Client: A lone histidine stands out in the helical site on my target, an Hpt domain-containing protein from Ferrimonas.

The target sequence is: MAVILNETCIDNLAADAGEDLLGELITVFIDEMEHRQEQVREANVMGQYQELAHSIKGSALTFGADALAEIAKEIEHRSKDQDQEVTAKLPELELCLKQTREQYQNYLNKLP

My starting nanobody is: QVQLVESGGGLVQAGGSLRLSCAASGISGSIPYMGWYRQAPGKERELVAGIRKNGPRTYYADSVKGRFTISRDNAKNTVYLQMNSLKPEDTAVYYCAALVLDDGMKFYWGQGTQVTVSS

Structure prediction before any mutation:
């Protein structure tokens, strides 16, 4: 089962960008995921699902949001294949976006 | 292919000024964040200043507040660091970094530019 927040990935991000910046980067990620959740609610065509899922997957991988990356990967794949059943997965994506934002906010609150 | 190229480094007397530039190329998406970092000999790399694409929000290390100003030109995908009142302890290799949103968000680093401040 993929984790919501991969601490090894966060540690690598902190090492690359600097520990003082980690909080700012996590804030950027949370803000993007909130914006993406709004876009998902408004999306109504396969091309929109594909583009949104593609972007979410990439950001999730960079920040270690592995559970989010997995659902986004599946939605991207199904949308590319014009699989109309992908709309049944959108509530799962929205829930995972919410859970991811909550976990990253909790992590952010614990930073010095 | 995303590339970051720094320029504007050099040798300057204490009290002097330099302006660093960093141009990002190979961008097909956006750049939510750009920042300047520095590494002095024998020390860890440290964040100097950071700036968001759409933000008045900037970050400055305490050691440079009031002396350094970060800015960016979004049309040119370029970030600047105006360094005033330079001190010998500002001597370091200065690196540009960017968080690029293209096929997701990824970090990229430049190769660095040397800044040397003489007493």
């Amino acid at each position: 089962m993929a984790v919501i927040l991969n601490e090894t990935c966060i540690d690598n991000l902190a090492a690359d960008a600097g520990e003082d910046l980690l909080g700012e980067l996590i804030t950027v990620f949370i803000d993007e995921m909130e914006h993406r959740q709004e876009q998902v609610r408004e999306a109504n065509v396969m091309g929109q699902y594909q583009e949104l899922a593609h972007s979410i997957k990439g950001s999730a991988l960079t920040f270690g949001a592995d559970a989010l990356a997995e659902i986004a990967k599946e939605i991207e794949h199904r949308s590319k294949d014009q699989d109309q059943e992908v709309t049944a997965k959108l509530p799962e994506l929205e829930l995972c976006l919410k859970q991811t934002r909550e976990q990253y906010q909790n992590y952010l609150n614990k930073l010095p | 292919q995303v590339q970051l190229v720094e320029s504007g480094g050099g040798l300057v007397q204490a009290g002097g000024s330099l302006r660093l530039s960093c141009a990002a190329s190979g961008i097909s998406g956006s750049i939510p964040y750009m920042g300047w970092y520095r590494q002095a000999p024998g020390k860890e790399r440290e964040l100097v200043a950071g700036i968001r694409k759409n933000g008045p929000r900037t970050y400055y290390a305490d050691s440079v507040k009031g002396r350094f100003t970060i800015s960016r030109d979004n049309a040119k995908n370029t970030v600047y660091l105006q360094m005033n009142s330079l001190k010998p302890e500002d001597t370091a290799v200065y690196y540009c970094a960017a968080l690029v949103l293209d096929d997701g968000m990824k970090f990229y680093w430049g190769q660095g530019t040397q800044v040397t401040v003489s007493s």

Consultant: That is the target's H54, in a site that mixes acidic side chains with hydrophobic ones such as L21, L25, V28, F29 and F63. Every structure and binding effect here is a computed prediction, with nothing measured. Numbering runs sequentially along each chain, without an antibody scheme. Each candidate is compared with the parent, the best design up to that point.

Client: If we swap in K106Q, does the binder hold the target any differently?

Consultant: Yes, it is predicted to lose hold, so we retain K106. This CDR3 lysine only grazes the target's T62, yet with glutamine the binder finds no reliable pose. Positive charge may help near an acidic site, but the contacts don't explain the loss.

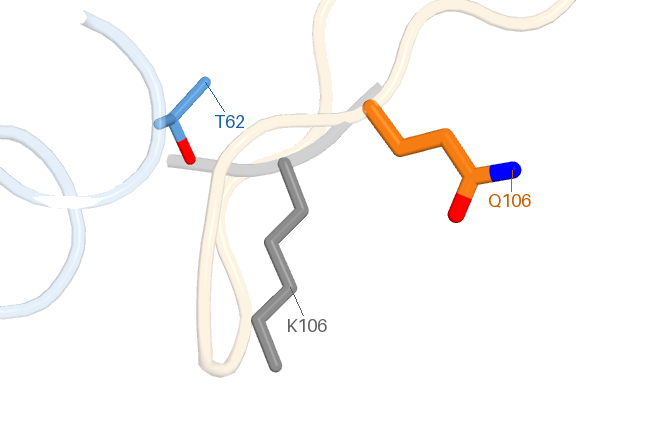
K106Q near the target's T62, with the old side chain gray, the new one orange and target residues blue. These views use one predicted model apiece and draw its polar contacts as dashes; a bond that most other predictions lack is treated as absent in the text.

Client: Is Y33I a weaker or stronger partner?

Consultant: Much stronger, the prediction says, and it becomes the parent. In CDR1, tyrosine rests on the target's L21 and L25. Isoleucine keeps both and adds E24 and V28. A compact, branched side chain probably fits this largely hydrophobic helix face better than a broad ring does.

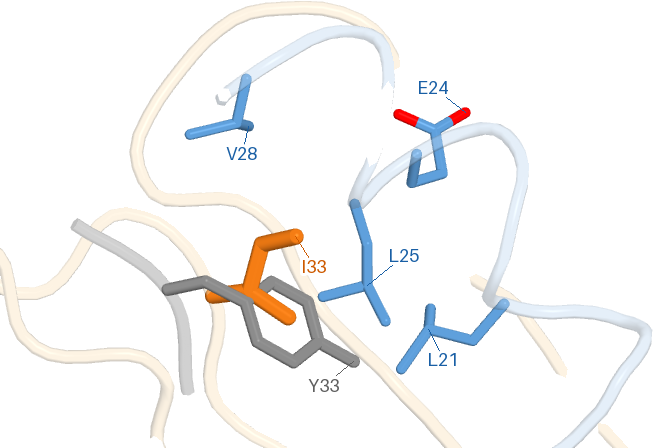
Y33I with the target's L21, E24, L25 and V28.

Client: Assess whether G104A damages binding.

Consultant: It does; predicted binding suffers, and we drop it. The CDR3 glycine skims the target's E32, S55 and S59, whereas alanine presses on S55 and G58. The binder's D103 gains a backbone hydrogen bond to the target's R36 but leaves H54, and the binder's M105 loses the target's F29. Even a methyl group seems to unsettle the loop.

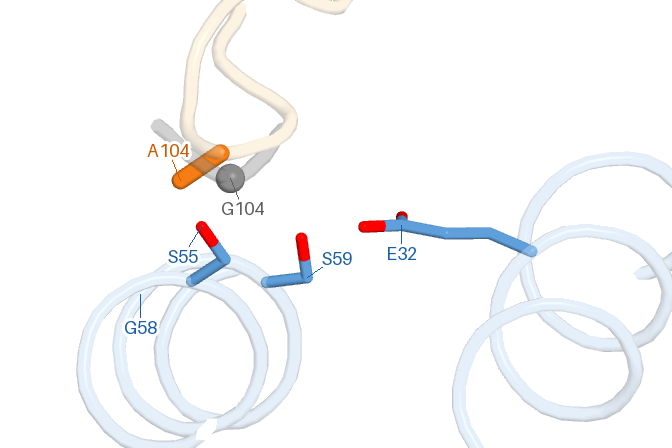
G104A with the target's E32, S55, G58 and S59.

Client: Does R52H/L99M gain or lose affinity against the parent?

Consultant: It loses a great deal of predicted affinity, so neither edit stays. In CDR2, arginine's salt bridge to the target's E24 becomes a hydrogen bond from histidine. In CDR3, leucine's contact with the target's V28 gives way to methionine against L25 and F63. With both changing together, I can't assign the blame.

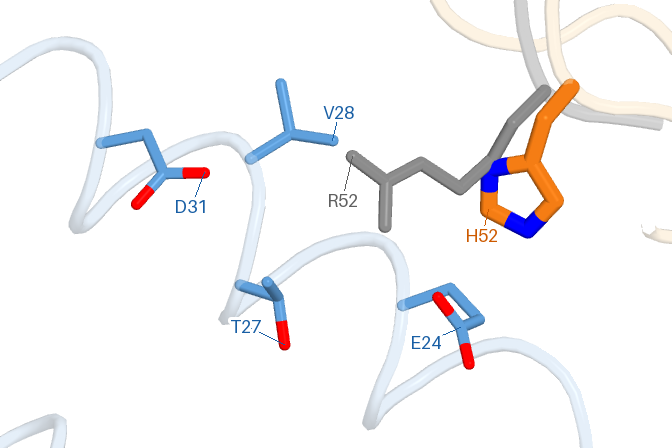
R52H with the target's E24, T27, V28 and D31.

Client: Is G104P likely to strengthen binding?

Consultant: No, it is expected to weaken it severely, and glycine stays. Proline trades the light touches on the target's E32, S55 and S59 for packing against G58, which alanine also meets. I infer that the loop needs glycine's small size or backbone freedom, and proline offers neither.

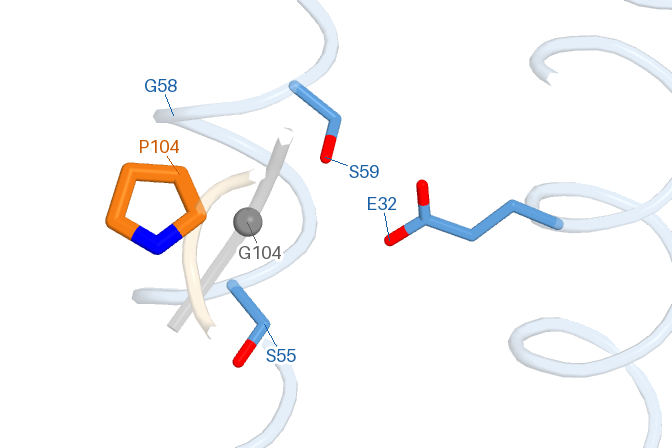
G104P with the target's E32, S55, G58 and S59.

Client: Give me a call on F107I: keep, cut, or indifferent?

Consultant: Keep; modelled binding improves, making Y33I/F107I the parent. The CDR3 phenylalanine lies against the target's A17 and L25, while isoleucine merely brushes L13. Less contact doesn't readily explain a gain, though removing the ring may let the surrounding interface settle.

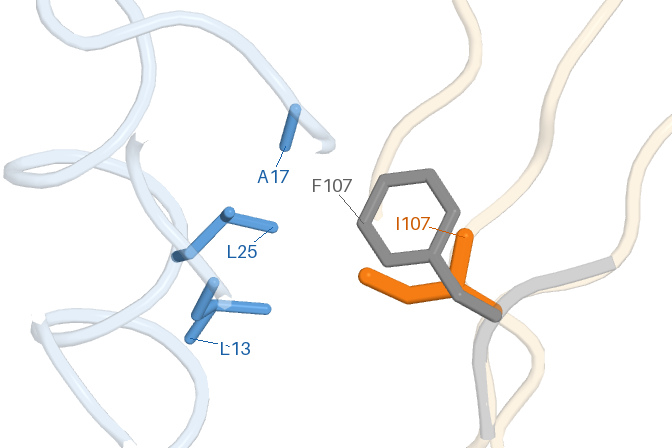
F107I with the target's L13, A17 and L25.

Client: With L101R swapped in, does the hold change?

Consultant: Not really; the prediction is about the same, so the parent stands. The CDR3 leucine leans on the target's E32. Arginine preserves that contact and adds a salt bridge, while the binder's R52 gains packing on the target's E24. The cost of pulling charges out of water may cancel the new attraction.

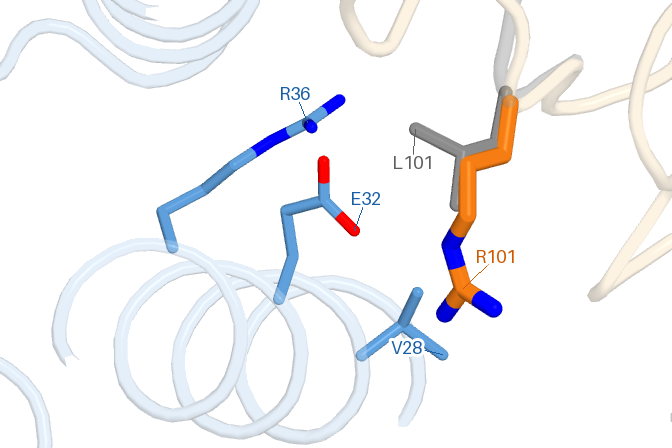
L101R with the target's V28, E32 and R36.

Client: Does M105Y make a weaker or stronger partner?

Consultant: A far weaker one, by prediction, so we discard it. The CDR3 methionine nestles among the target's V28, F29, E32, S59 and F63, and its backbone hydrogen-bonds to S59 and T62. Tyrosine gains packing on T62 and a hydrogen bond to E32, but loses F29 and both backbone bonds. The binder's L99 also leaves the target's V28, and the binder's D103 loses a backbone bond to the target's S55. The rigid ring probably cannot seat itself as methionine does.

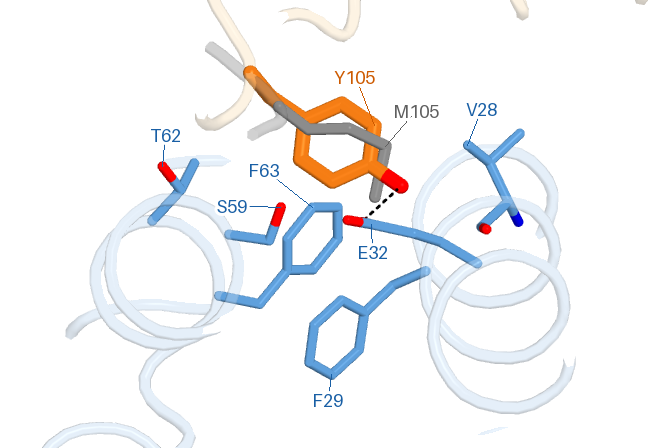
M105Y with the target's V28, F29, E32, S59, T62 and F63.

Client: Assess whether R52S/M105Y harms binding.

Consultant: It does; computed binding falls sharply, and the parent is unchanged. Serine gives up the salt bridge and scarcely reaches the target's E24, while the binder's Y59 moves from the target's D20 to L21 and E24. Tyrosine at 105 again lacks the F29 contact and the backbone bonds. M105Y alone costs heavily, so this says little about serine.

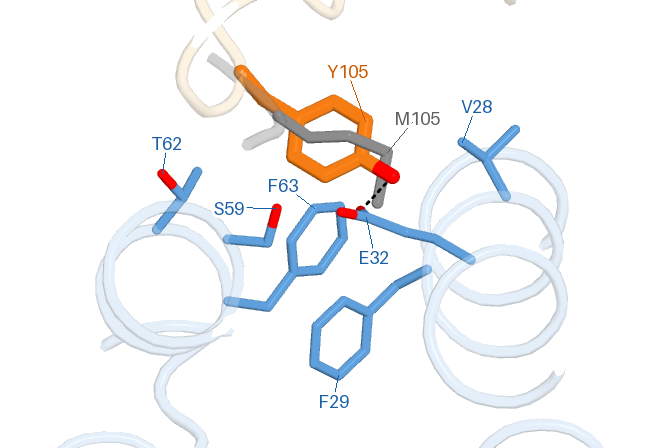
M105Y, within R52S/M105Y, with the target's V28, F29, E32, S59, T62 and F63.

Client: On the parent that now includes F107I, does G104A gain or lose affinity?

Consultant: It loses predicted affinity here too, and is left out. Alanine meets the target's G58 in place of glycine's glancing contacts, and the binder's D103 again gains a backbone bond to the target's R36. The H54 and F29 contacts survive this time, so losing them is unlikely to be the general reason alanine does poorly.

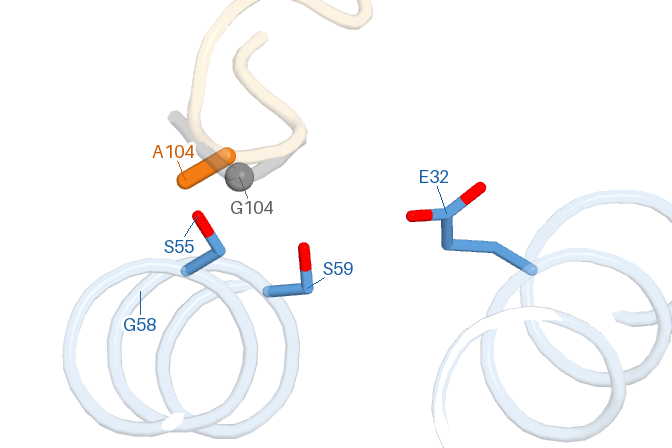
G104A in the Y33I/F107I parent, with the target's E32, S55, G58 and S59.

Client: Is L101R/M105Y likely to strengthen binding?

Consultant: No, it is predicted to weaken it, so we pass. Arginine adds a salt bridge to the target's E32 and hydrogen bonds to S59 and the S55 backbone, but approaches the like-charged R36. Tyrosine retains the backbone bond to T62 while losing the one to S59 and the F29 contact. Elsewhere, the binder's R52 pairs with the target's D31. The drop is milder than for M105Y alone, so the added polar contacts may partly compensate.

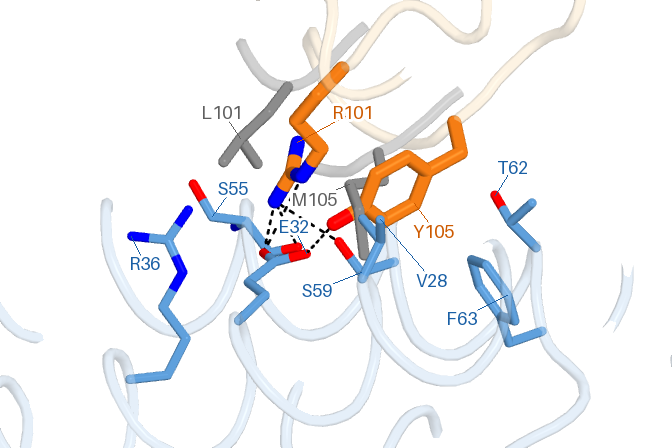
L101R/M105Y with the target's V28, E32, R36, S55, S59, T62 and F63.

Client: What's your call on D103S/M105L: keep, cut, or indifferent?

Consultant: Keep; predicted binding improves, and both edits join the parent. In CDR3, aspartate packs on the target's H54 and hydrogen-bonds through its backbone to S55, whereas serine only skims H54, S55 and G58. Leucine preserves methionine's packing partners and backbone bonds. It may fill that space with less flexibility to lose, or shedding a negative charge may suit the acidic site. Neither edit is tested alone, so the credit belongs to the pair.

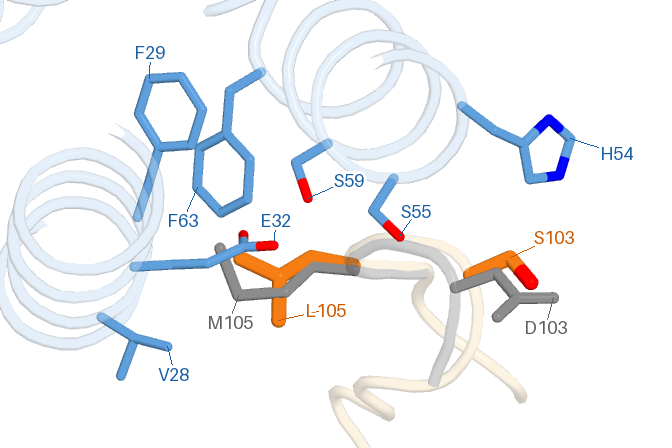
D103S/M105L with the target's V28, F29, E32, H54, S55, S59 and F63.

Client: If we swap in P32A/Y59V, does the binder hold on any differently?

Consultant: Yes, its modelled hold is much poorer, so we reject the pair. The CDR1 proline rests on the target's V28, while alanine makes no lasting contact. The CDR2 tyrosine packs and hydrogen-bonds with the target's D20, while valine just grazes L21 and E24. The pose shifts: the binder's L105 and I107 pick up the target's L13 and A17, but L99 leaves the target's L25 and V28, and framework R45 loses its bond to the target's D16 backbone. Either original residue could be steadying the orientation.

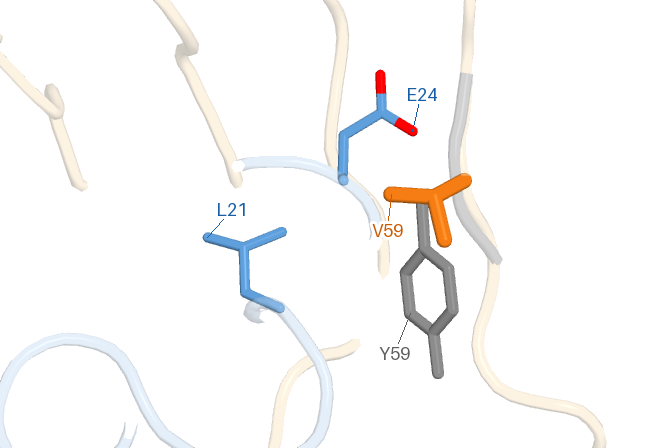
Y59V with the target's L21 and E24, the old binder laid onto the new pose.

Client: Is R52S on its own a weaker or stronger partner?

Consultant: Apparently neither, in the prediction, so R52 remains. The salt bridge to the target's E24 disappears, leaving serine hardly in contact. Meanwhile the binder's Y59 leaves the target's D20, packs on L21 and E24, and hydrogen-bonds to E24. That rearrangement may be why the salt bridge is dispensable.

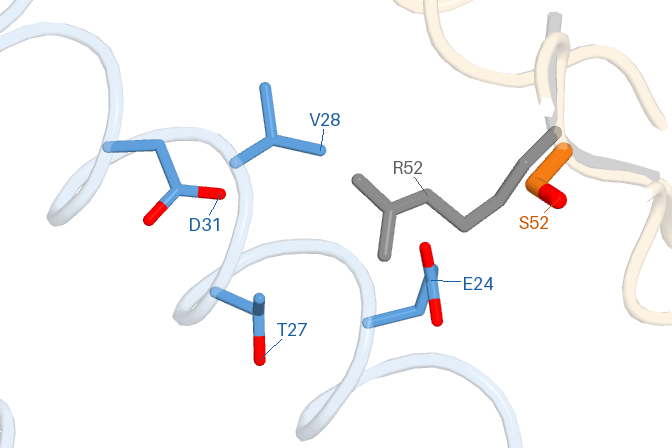
R52S with the target's E24, T27, V28 and D31.

Client: Assess whether L105H damages binding.

Consultant: It does; predicted binding suffers badly, and leucine stays. Leucine sits among the target's V28, F29, E32, S59 and F63, with backbone bonds to S59 and T62. With histidine there is no dependable pose from which to read contacts. Taken with tyrosine, this suggests that the spot disfavors polar rings.

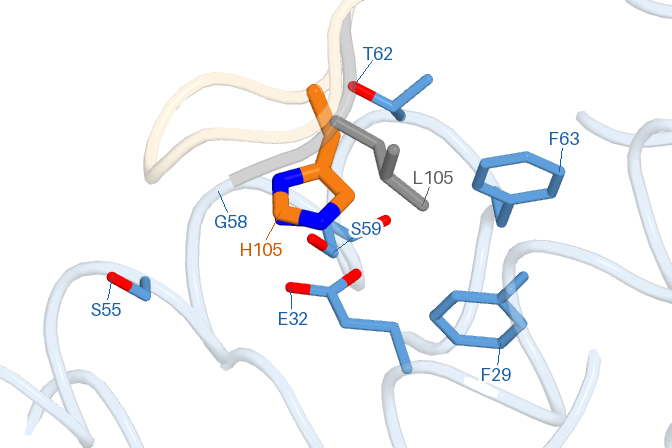
L105H laid onto the parent's pose, with the target's F29, E32, S55, G58, S59, T62 and F63.

Client: Does L99H gain or lose affinity relative to the parent?

Consultant: Computed affinity drops steeply, so we retain L99. Leucine touches the target's L25, V28 and F63, while histidine keeps L25, adds L21 and abandons the other two. The binder's L105 also loses the target's F29, E32 and S59. A polar ring here seems to disturb a hydrophobic cluster that the two leucines share.

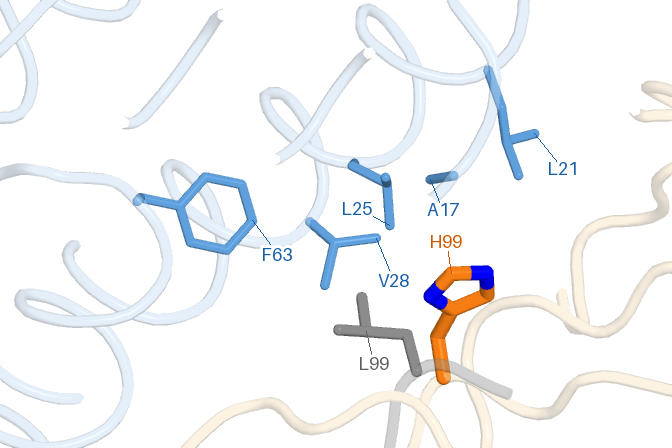
L99H with the target's A17, L21, L25, V28 and F63.

Client: Which design comes out best overall?

Consultant: Y33I/D103S/M105L/F107I, which is predicted to bind far better than the start and has a confidently modelled interface.

Its sequence is: QVQLVESGGGLVQAGGSLRLSCAASGISGSIPIMGWYRQAPGKERELVAGIRKNGPRTYYADSVKGRFTISRDNAKNTVYLQMNSLKPEDTAVYYCAALVLDSGLKIYWGQGTQVTVSS

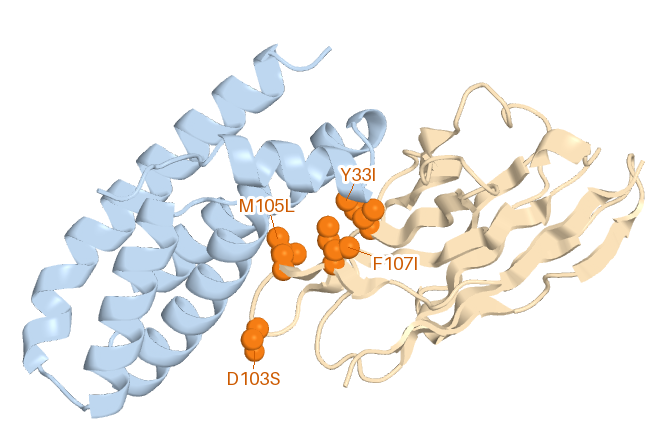
The final complex, with the target pale blue, the binder pale orange and side chains that differ from the start as orange spheres.

Client: So what does this target want from a binder?

Consultant: The predictions favor aliphatic side chains on the hydrophobic patch formed by the target's L25, V28, F29 and F63. The binder's I33, L99 and L105 carry that interface, with the backbone at 105 bonding to the target's S59 and T62. They also favor glycine at binder position 104, lysine over glutamine at 106, isoleucine over phenylalanine at 107, and serine at 103 when paired with L105.

Around that core, the binder's R52 and R57 pair with the target's E24, and framework Y37 and R45 bond to the target's backbone at A17 and D16. The binder's P32 and Y59, on the target's V28 and D20, are safest retained, since replacing them together is costly. Individual salt bridges seem negotiable, as removing one at 52 or adding one at 101 changes little. Above all, the predictions argue against tyrosine or histidine at 105, histidine at 99, and alanine or proline at 104.